Designing a minibinder against a bacterial Fido domain

The surface in question belongs to a bacterial Fido domain-containing protein and is built mostly from helices. Leucine, isoleucine and methionine side chains form a greasy patch, with histidines and positively charged arginines around it. A 76-residue minibinder lays two helices across this patch.

Target sequence: MALGGSRTSNKNIGVDWVGIPVELRVLVDDLRYQLKNKSYPLDELAVRFHHRLVAVHPFVNGNGRHARLMTDILLLSQGEKRFSWGRAEDLIVKSPVRKKYISALRAADKLDYAPLLTFVKER

Starting binder sequence: MKKEKKKKKKKKFKEQKKKLKELAKELMEEWAKEGGGPIGYRGEKELFKELAELAEEREEEVAREARKKRKKEEEQ

Folding the sequences together gives this model.
Amino acid sequence: MALGGSRTSNKNIGVDWVGIPVELRVLVDDLRYQLKNKSYPLDELAVRFHHRLVAVHPFVNGNGRHARLMTDILLLSQGEKRFSWGRAEDLIVKSPVRKKYISALRAADKLDYAPLLTFVKER
Amino acid sequence: MKKEKKKKKKKKFKEQKKKLKELAKELMEEWAKEGGGPIGYRGEKELFKELAELAEEREEEVAREARKKRKKEEEQ
């Protein structure tokens, strides 16, 4: 019965943002906009998302695993496969692969995402 | 041949959605081990909720595209 009730379009109904960092909210809003408008190819969008999430949500142990899992969740949500993350089983242990990952993140700090994009797809 | 490809794509998407839920559980268990504060843990839950909604929207979009293509083919 379409005529039987009023509807609320309040975006915040059912979502409790109290105590959540504003930067995380902005990250999510940007993500939805970029997906809707196809601002980047999905792989580039995902590496940009990853880099921002690492910057907003630093991890106590510094391993970045949470941000990588969330990035893979984003890819799966869009029907794509997870990244390979440099073929690494583990990026916590010091290794040439970990050095490459950290170096790619530093390049992204300077808005150069090409190293990170190459790294996450490397087989 | 076309029907088999679409059926396999739909089945693959459902399997990926299941993997999404498993990864989300793994993520929450990781946060529990690190002892993340309620603010961080809540932020993670809201981020996952948004990603899950995007997955539902994507699944609906794929289904609509499949119906459009089938209807167009039937008209030819």

Every structure and outcome here comes from computation, and no affinity has been measured. Each variant is built from the current lead, initially the starting design, and compared with it.

We begin with binder isoleucine 39 to asparagine, and the predicted binding call is no real change. Ile39, in the second helix, rests against target Gly19, whereas the polar asparagine only grazes target Pro21. The small hydrophobic contact seems to contribute little, and the lead stays.

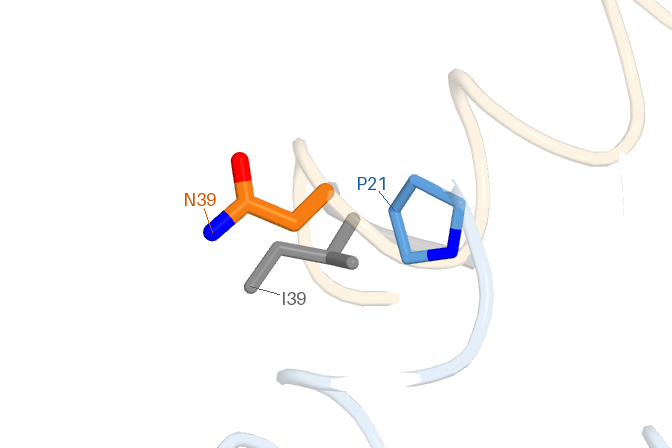
Isoleucine 39 to asparagine near target Pro21, with the old side chain in gray, the new one in orange and target residues in blue. The close-ups each come from a single predicted structure, whose polar contacts are dashed; the text counts only contacts that most of the models share.

Next is leucine 20 to phenylalanine, in the binder's first helix. Of the lead and this variant, neither is clearly the better predicted binder. The leucine touches target Ile73, and the larger ring also reaches Leu76 and Ser77. There is evidently room for it, but the wider contact earns it no place in the lead.

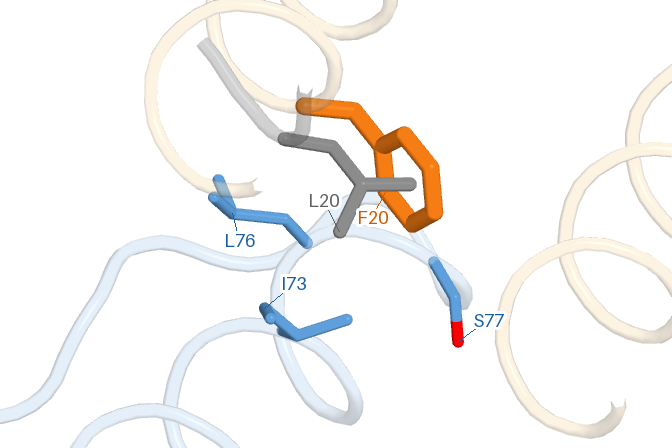
Leucine 20 to phenylalanine beside target Ile73, Leu76 and Ser77.

A variant combining lysine 12 to methionine, glutamine 16 to leucine, glutamate 30 to asparagine and leucine 51 to serine shows a large loss in predicted affinity. It cannot be placed reliably on the target. In the lead, Lys12 has no steady partner, Gln16 lies against target Leu76 and Gly79, Glu30 forms a salt bridge with target Arg65, and Leu51 nestles among target Met70, Ile73 and Leu74. Putting a small polar serine in that greasy spot is a plausible cause, as is losing the charge pair.

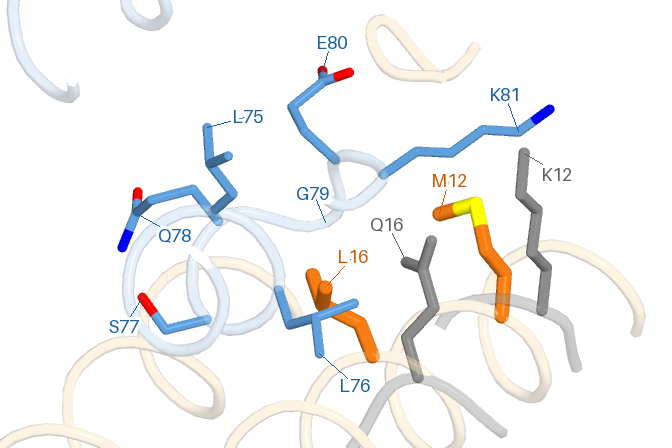
Glutamine 16 to leucine and lysine 12 to methionine, laid onto the lead's pose near target Leu76 and Gly79.

For tryptophan 31 to phenylalanine, glutamate 44 to isoleucine, leucine 47 to isoleucine and glutamate 57 to arginine together, the computed call is a large loss. Again the pose is uncertain. The lead's Trp31 leans on target His66, Glu44 hydrogen bonds to target His57, Leu47 meets target Phe49, Leu53 and Met70, and Glu57 pairs with target Arg32. The variant changes hydrophobic shape, removes a hydrogen bond acceptor and reverses a charge, and any of these could matter.

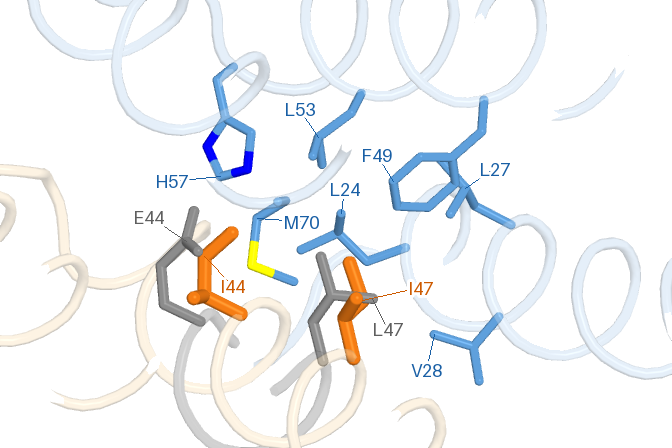
Leucine 47 to isoleucine and glutamate 44 to isoleucine near target Phe49, Leu53, His57 and Met70.

Between the lead and isoleucine 39 to methionine, the prediction favors neither. The longer, flexible side chain leaves target Gly19 for Leu24 and His57. With asparagine also making little difference, binder position 39 looks tolerant, and the isoleucine stays.

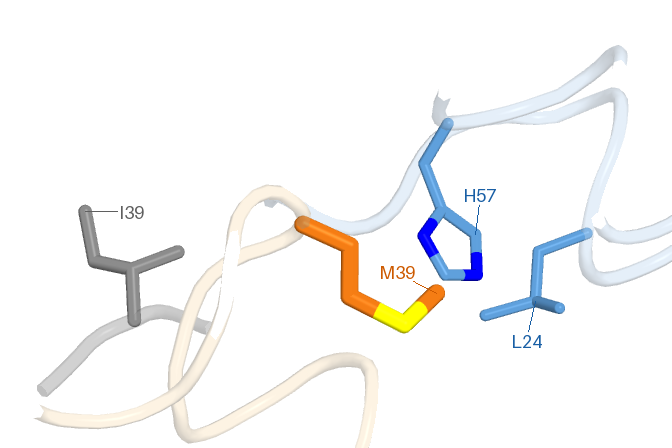
Isoleucine 39 to methionine beside target Leu24 and His57.

Glutamate 34 to aspartate leaves modelled affinity about where it was. Glu34, in the first helix, only brushes target Asn61, while the shorter aspartate hydrogen bonds to both Asn61 and His66. Binder Ile39 also picks up target His57. Exposed hydrogen bonds compete with water, which may be why these bring no clear benefit. The lead is unchanged.

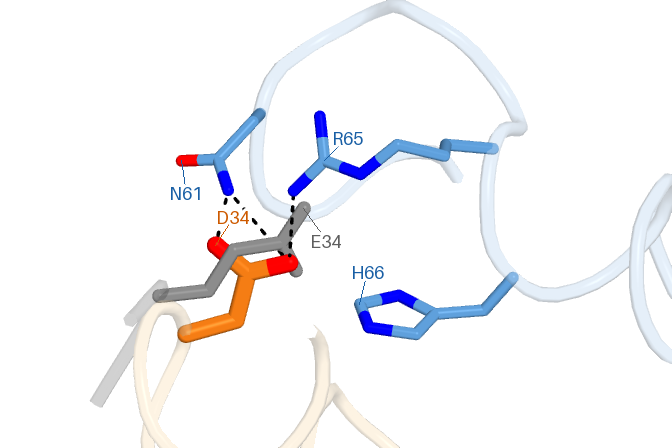
Glutamate 34 to aspartate near target Asn61, Arg65 and His66.

The predicted call for glutamate 34 to alanine, lysine 49 to methionine, leucine 51 to lysine and arginine 58 to glutamine is a large loss. No dependable pose emerges. Glu34 and Lys49 do little at the lead's interface, and Arg58 lies against target Gln78. Suspicion falls on Lys51, which would bring a charge into the target's hydrophobic patch, though it is not tested alone.

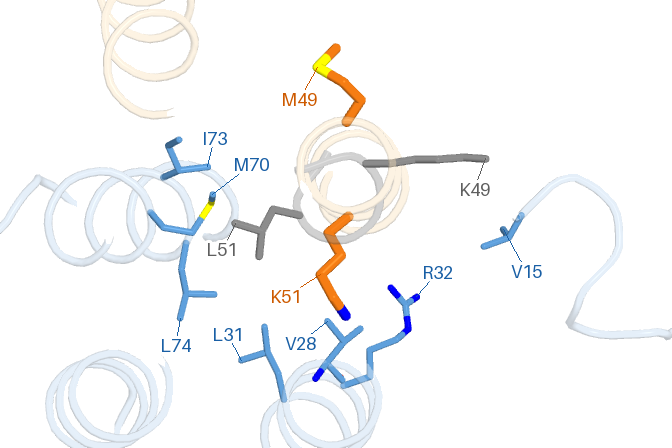
Leucine 51 to lysine and lysine 49 to methionine, laid onto the lead's pose near target Met70, Ile73 and Leu74.

Set against a variant with glutamate 44 to histidine, lysine 49 to phenylalanine, leucine 51 to valine and arginine 58 to tyrosine, the lead is by far the better predicted binder. The variant's placement is unresolved. Valine is hydrophobic, but it is shorter than leucine and less comfortable in a helix, so it may fill the patch poorly. The histidine could also disturb Glu44's fit against target His57, His66 and Met70.

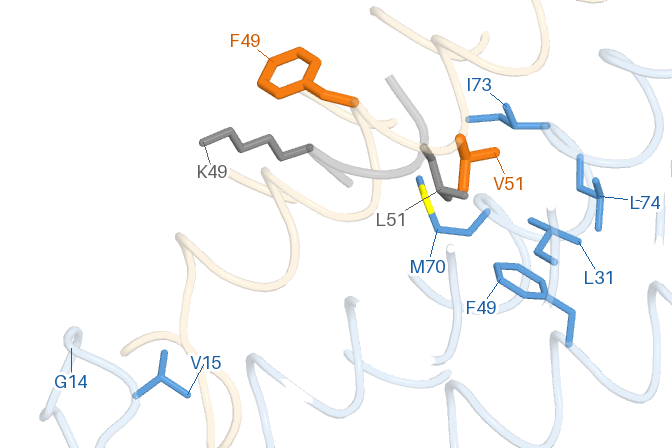
Leucine 51 to valine and lysine 49 to phenylalanine near target Met70, Ile73 and Leu74.

Glutamate 57 to arginine, now on its own, gives a loss in predicted affinity. The binder's Glu57 forms a salt bridge with target Arg32, and without it the model settles on no trustworthy pose. Replacing attraction with repulsion is the likely reason, and it may have contributed to the earlier combination containing this substitution.

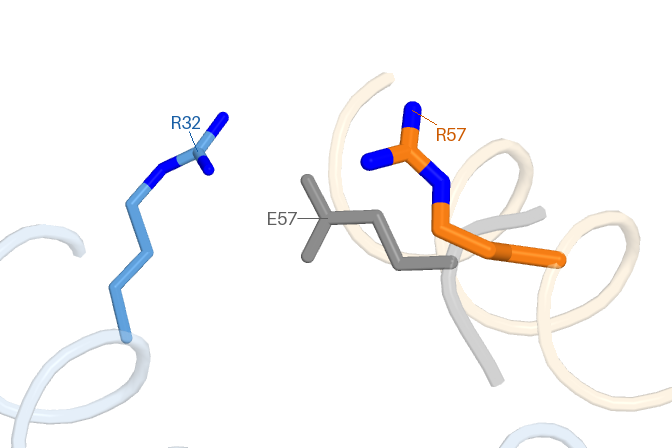
Glutamate 57 to arginine beside target Arg32.

For lysine 19 to glutamate, leucine 20 to methionine, leucine 23 to isoleucine and glycine 43 to tyrosine, the computed call is a large gain. In the first helix, Glu19 settles against target Leu76, which the lysine only skimmed. Met20 extends from target Ile73 to Leu76 and Ser77. Ile23 keeps target Ile73 and Arg82 while trading Leu76 for Leu69. In the second helix, the glycine scarcely reached the target, but Tyr43 covers its Pro21, Leu24 and His57.

Filling that vacant space is an appealing explanation, as is fuller coverage around target Ile73, but the credit belongs to the group. All four substitutions go forward in the new lead.

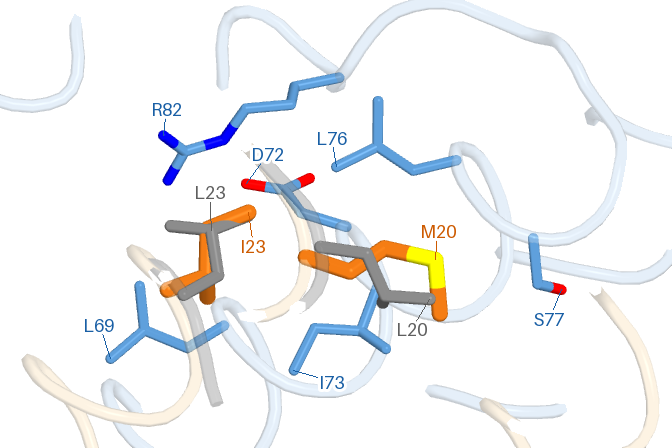
Leucine 23 to isoleucine and leucine 20 to methionine among target Leu69, Ile73, Leu76, Ser77 and Arg82.

Of this lead and glutamate 50 to alanine, the lead is predicted to bind better. Binder Glu50 both touches target Val28 and forms a salt bridge with Arg32. Alanine keeps only the Val28 contact, and binder Glu26 also loses touch with target Leu69. The missing charge pair is the simplest explanation.

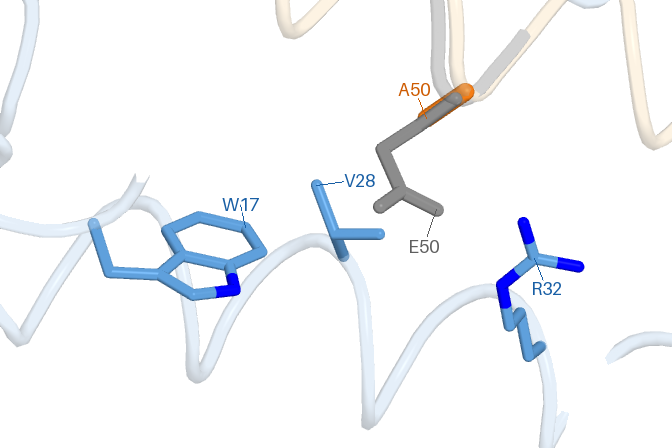
Glutamate 50 to alanine near target Trp17, Val28 and Arg32.

Methionine 20 to tyrosine brings a large drop in modelled affinity. The tyrosine retains target Ile73 but gives up Leu76 and Ser77. Binder Glu26 loses target Leu69, and a new salt bridge from binder Glu19 to target Arg82 does not compensate. Phenylalanine was tolerated here in the starting design, so ring size alone is a poor explanation. The hydroxyl or the changed neighbors may be responsible.

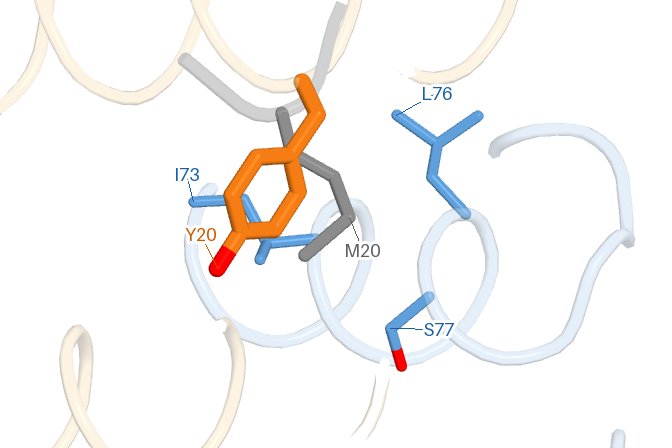
Methionine 20 to tyrosine beside target Ile73, Leu76 and Ser77.

The predicted call for glutamate 50 to valine is a loss. Like alanine, valine touches target Val28 but cannot pair with Arg32. Two hydrophobic replacements now agree, which suggests that the carboxylate is what this binder position contributes.

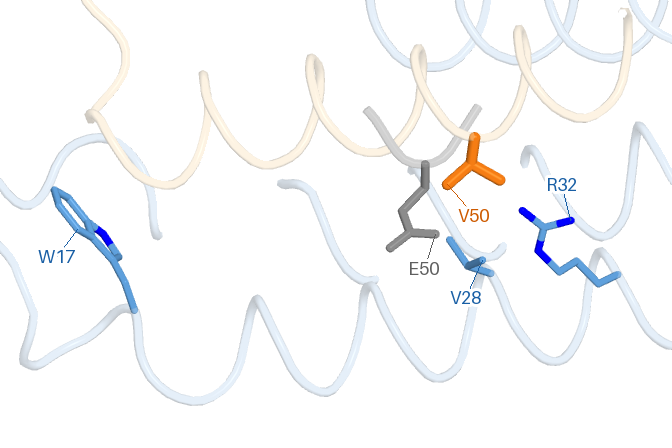
Glutamate 50 to valine near target Trp17, Val28 and Arg32.

Between the lead and a variant with isoleucine 23 to arginine, arginine 42 to lysine, tyrosine 43 to arginine and glutamate 44 to serine, the prediction strongly favors the lead. Arg23 swaps hydrophobic contacts for a position near target Arg82, where like charges should repel. Lys42 drops the hydrogen bond to the backbone of target Val18, Arg43 loses target His57, and Ser44 keeps a hydrogen bond to target His66 but no longer lies snugly against it. Binder Glu26 also loses its salt bridge to target Arg65. The damage may well be cumulative.

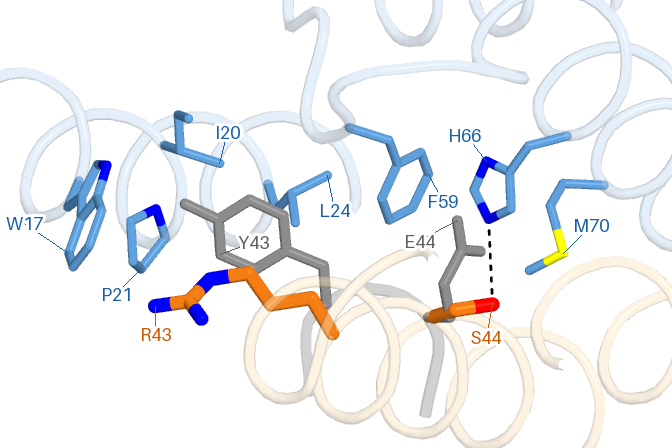
Tyrosine 43 to arginine and glutamate 44 to serine near target Pro21, Leu24 and His66.

Glutamine 16 to asparagine gives a gain in predicted affinity. The glutamine hydrogen bonds to the backbone of target Leu76. The shorter asparagine gives up contact with Ser77, but keeps that bond and adds one to the backbone of target Glu80, apparently suiting the spot where the target's helix turns into a loop.

Elsewhere, binder Phe13 meets target Gly79, binder Glu19 pairs with target Arg82, and binder Glu30 hydrogen bonds to target His66. Some contacts disappear, including binder Leu51's with target Met70, so a slight reseating may share in the benefit. Asn16 joins the lead.

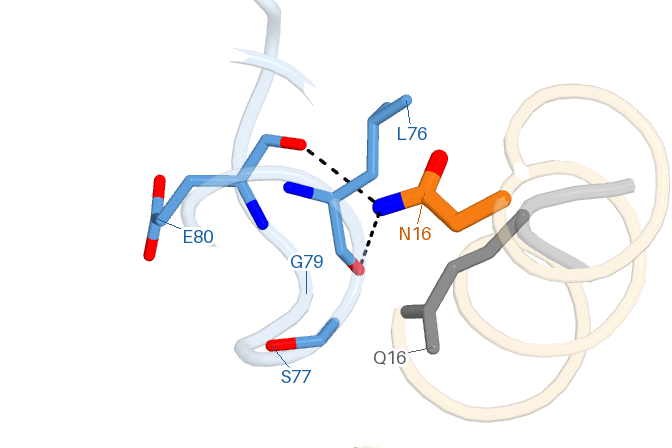
Glutamine 16 to asparagine beside target Leu76, Ser77, Gly79 and Glu80.

For isoleucine 23 to tyrosine, leucine 27 to glutamine, glutamate 46 to valine and glutamate 57 to phenylalanine, the computed call is a large loss. The variant has no convincing pose. Tyrosine may crowd Ile23's site, glutamine puts a polar group where Leu27 meets target His66, Leu69 and Met70, and phenylalanine cannot form a salt bridge with target Arg32. Glu46 has no steady contact to lose.

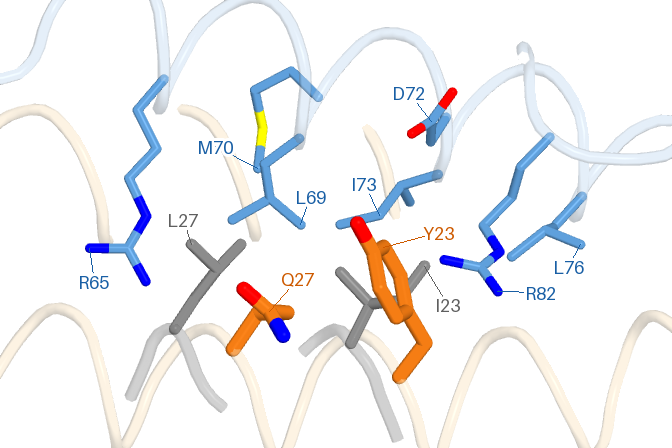
Isoleucine 23 to tyrosine and leucine 27 to glutamine near target Leu69, Met70, Ile73 and Arg82.

Compare the lead with isoleucine 23 to leucine, glutamate 26 to lysine, glutamate 30 to glutamine and tyrosine 43 to arginine, and neither is clearly the better predicted binder. Leu23 keeps target Ile73 and Arg82. Arg43 keeps target Ile20 and Leu24 but loses Leu53 and His57, and binder Glu44 lets go of target His66 and Met70. Positions 26 and 30 both surrender salt bridges to target Arg65, yet binder Glu34 takes up that pairing and binder Glu50 finds target Arg25. Such compensation may explain the tie. The lead stays, though its Tyr43 is evidently replaceable in this setting.

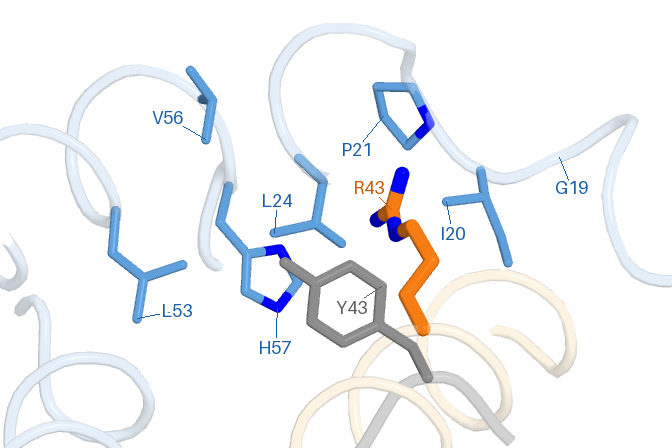
Tyrosine 43 to arginine near target Ile20, Leu24, Leu53 and His57.

A variant with phenylalanine 13 to leucine, asparagine 16 to tyrosine, isoleucine 23 to arginine and glutamate 50 to glutamine shows a large loss in predicted affinity. Its position on the target is uncertain. It alters the contact with target Gly79, replaces the amide that bonds to the target's backbone, again puts a positive charge near target Arg82, and neutralizes a partner of target Arg32. Their separate costs are unknown.

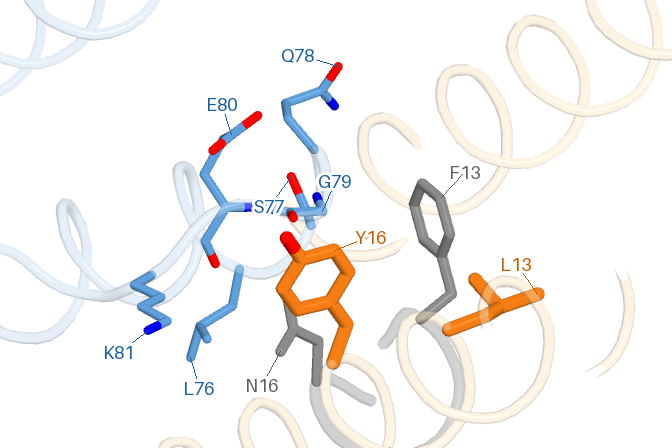
Asparagine 16 to tyrosine and phenylalanine 13 to leucine, laid onto the lead's pose near target Leu76, Gly79 and Glu80.

The best design overall carries Asn16, Glu19, Met20, Ile23 and Tyr43. It is predicted to bind far better than the starting design, with a confidently modelled interface.

Final binder sequence: MKKEKKKKKKKKFKENKKEMKEIAKELMEEWAKEGGGPIGYRYEKELFKELAELAEEREEEVAREARKKRKKEEEQ

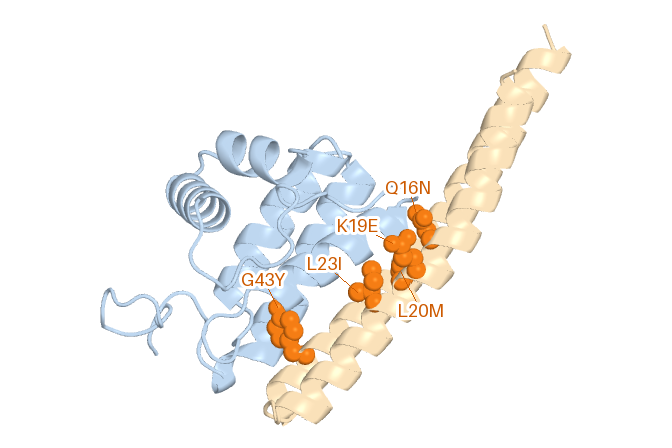
The final complex, with the target in pale blue, the binder in pale orange and side chains that differ from the start as orange spheres.

So what does this target want? The predictions favor a hydrophobic center, with methionine at binder position 20, isoleucine or leucine at 23, and leucines at 27, 47 and 51, covering the target from Phe49 and Leu53 across to Leu69, Met70, Ile73 and Leu76. Tyrosine at 43 extends the coverage toward target Leu24 and His57, though arginine can be accommodated. Much of this evidence comes from combined substitutions, so individual preferences remain tentative.

Around that center, single substitutions give firmer guidance. The predictions favor asparagine at binder position 16 for the target's backbone at Leu76 and Glu80, and glutamates at 50 and 57 for target Arg32. An acidic partner for target Arg65 seems able to come from several positions, while binder position 39 looks permissive. The predictions argue against tyrosine at 20 and against removing the negative charge at 50 or reversing it at 57. Less certainly, they also discourage arginine or tyrosine at 23 and replacing Glu44 or Leu51.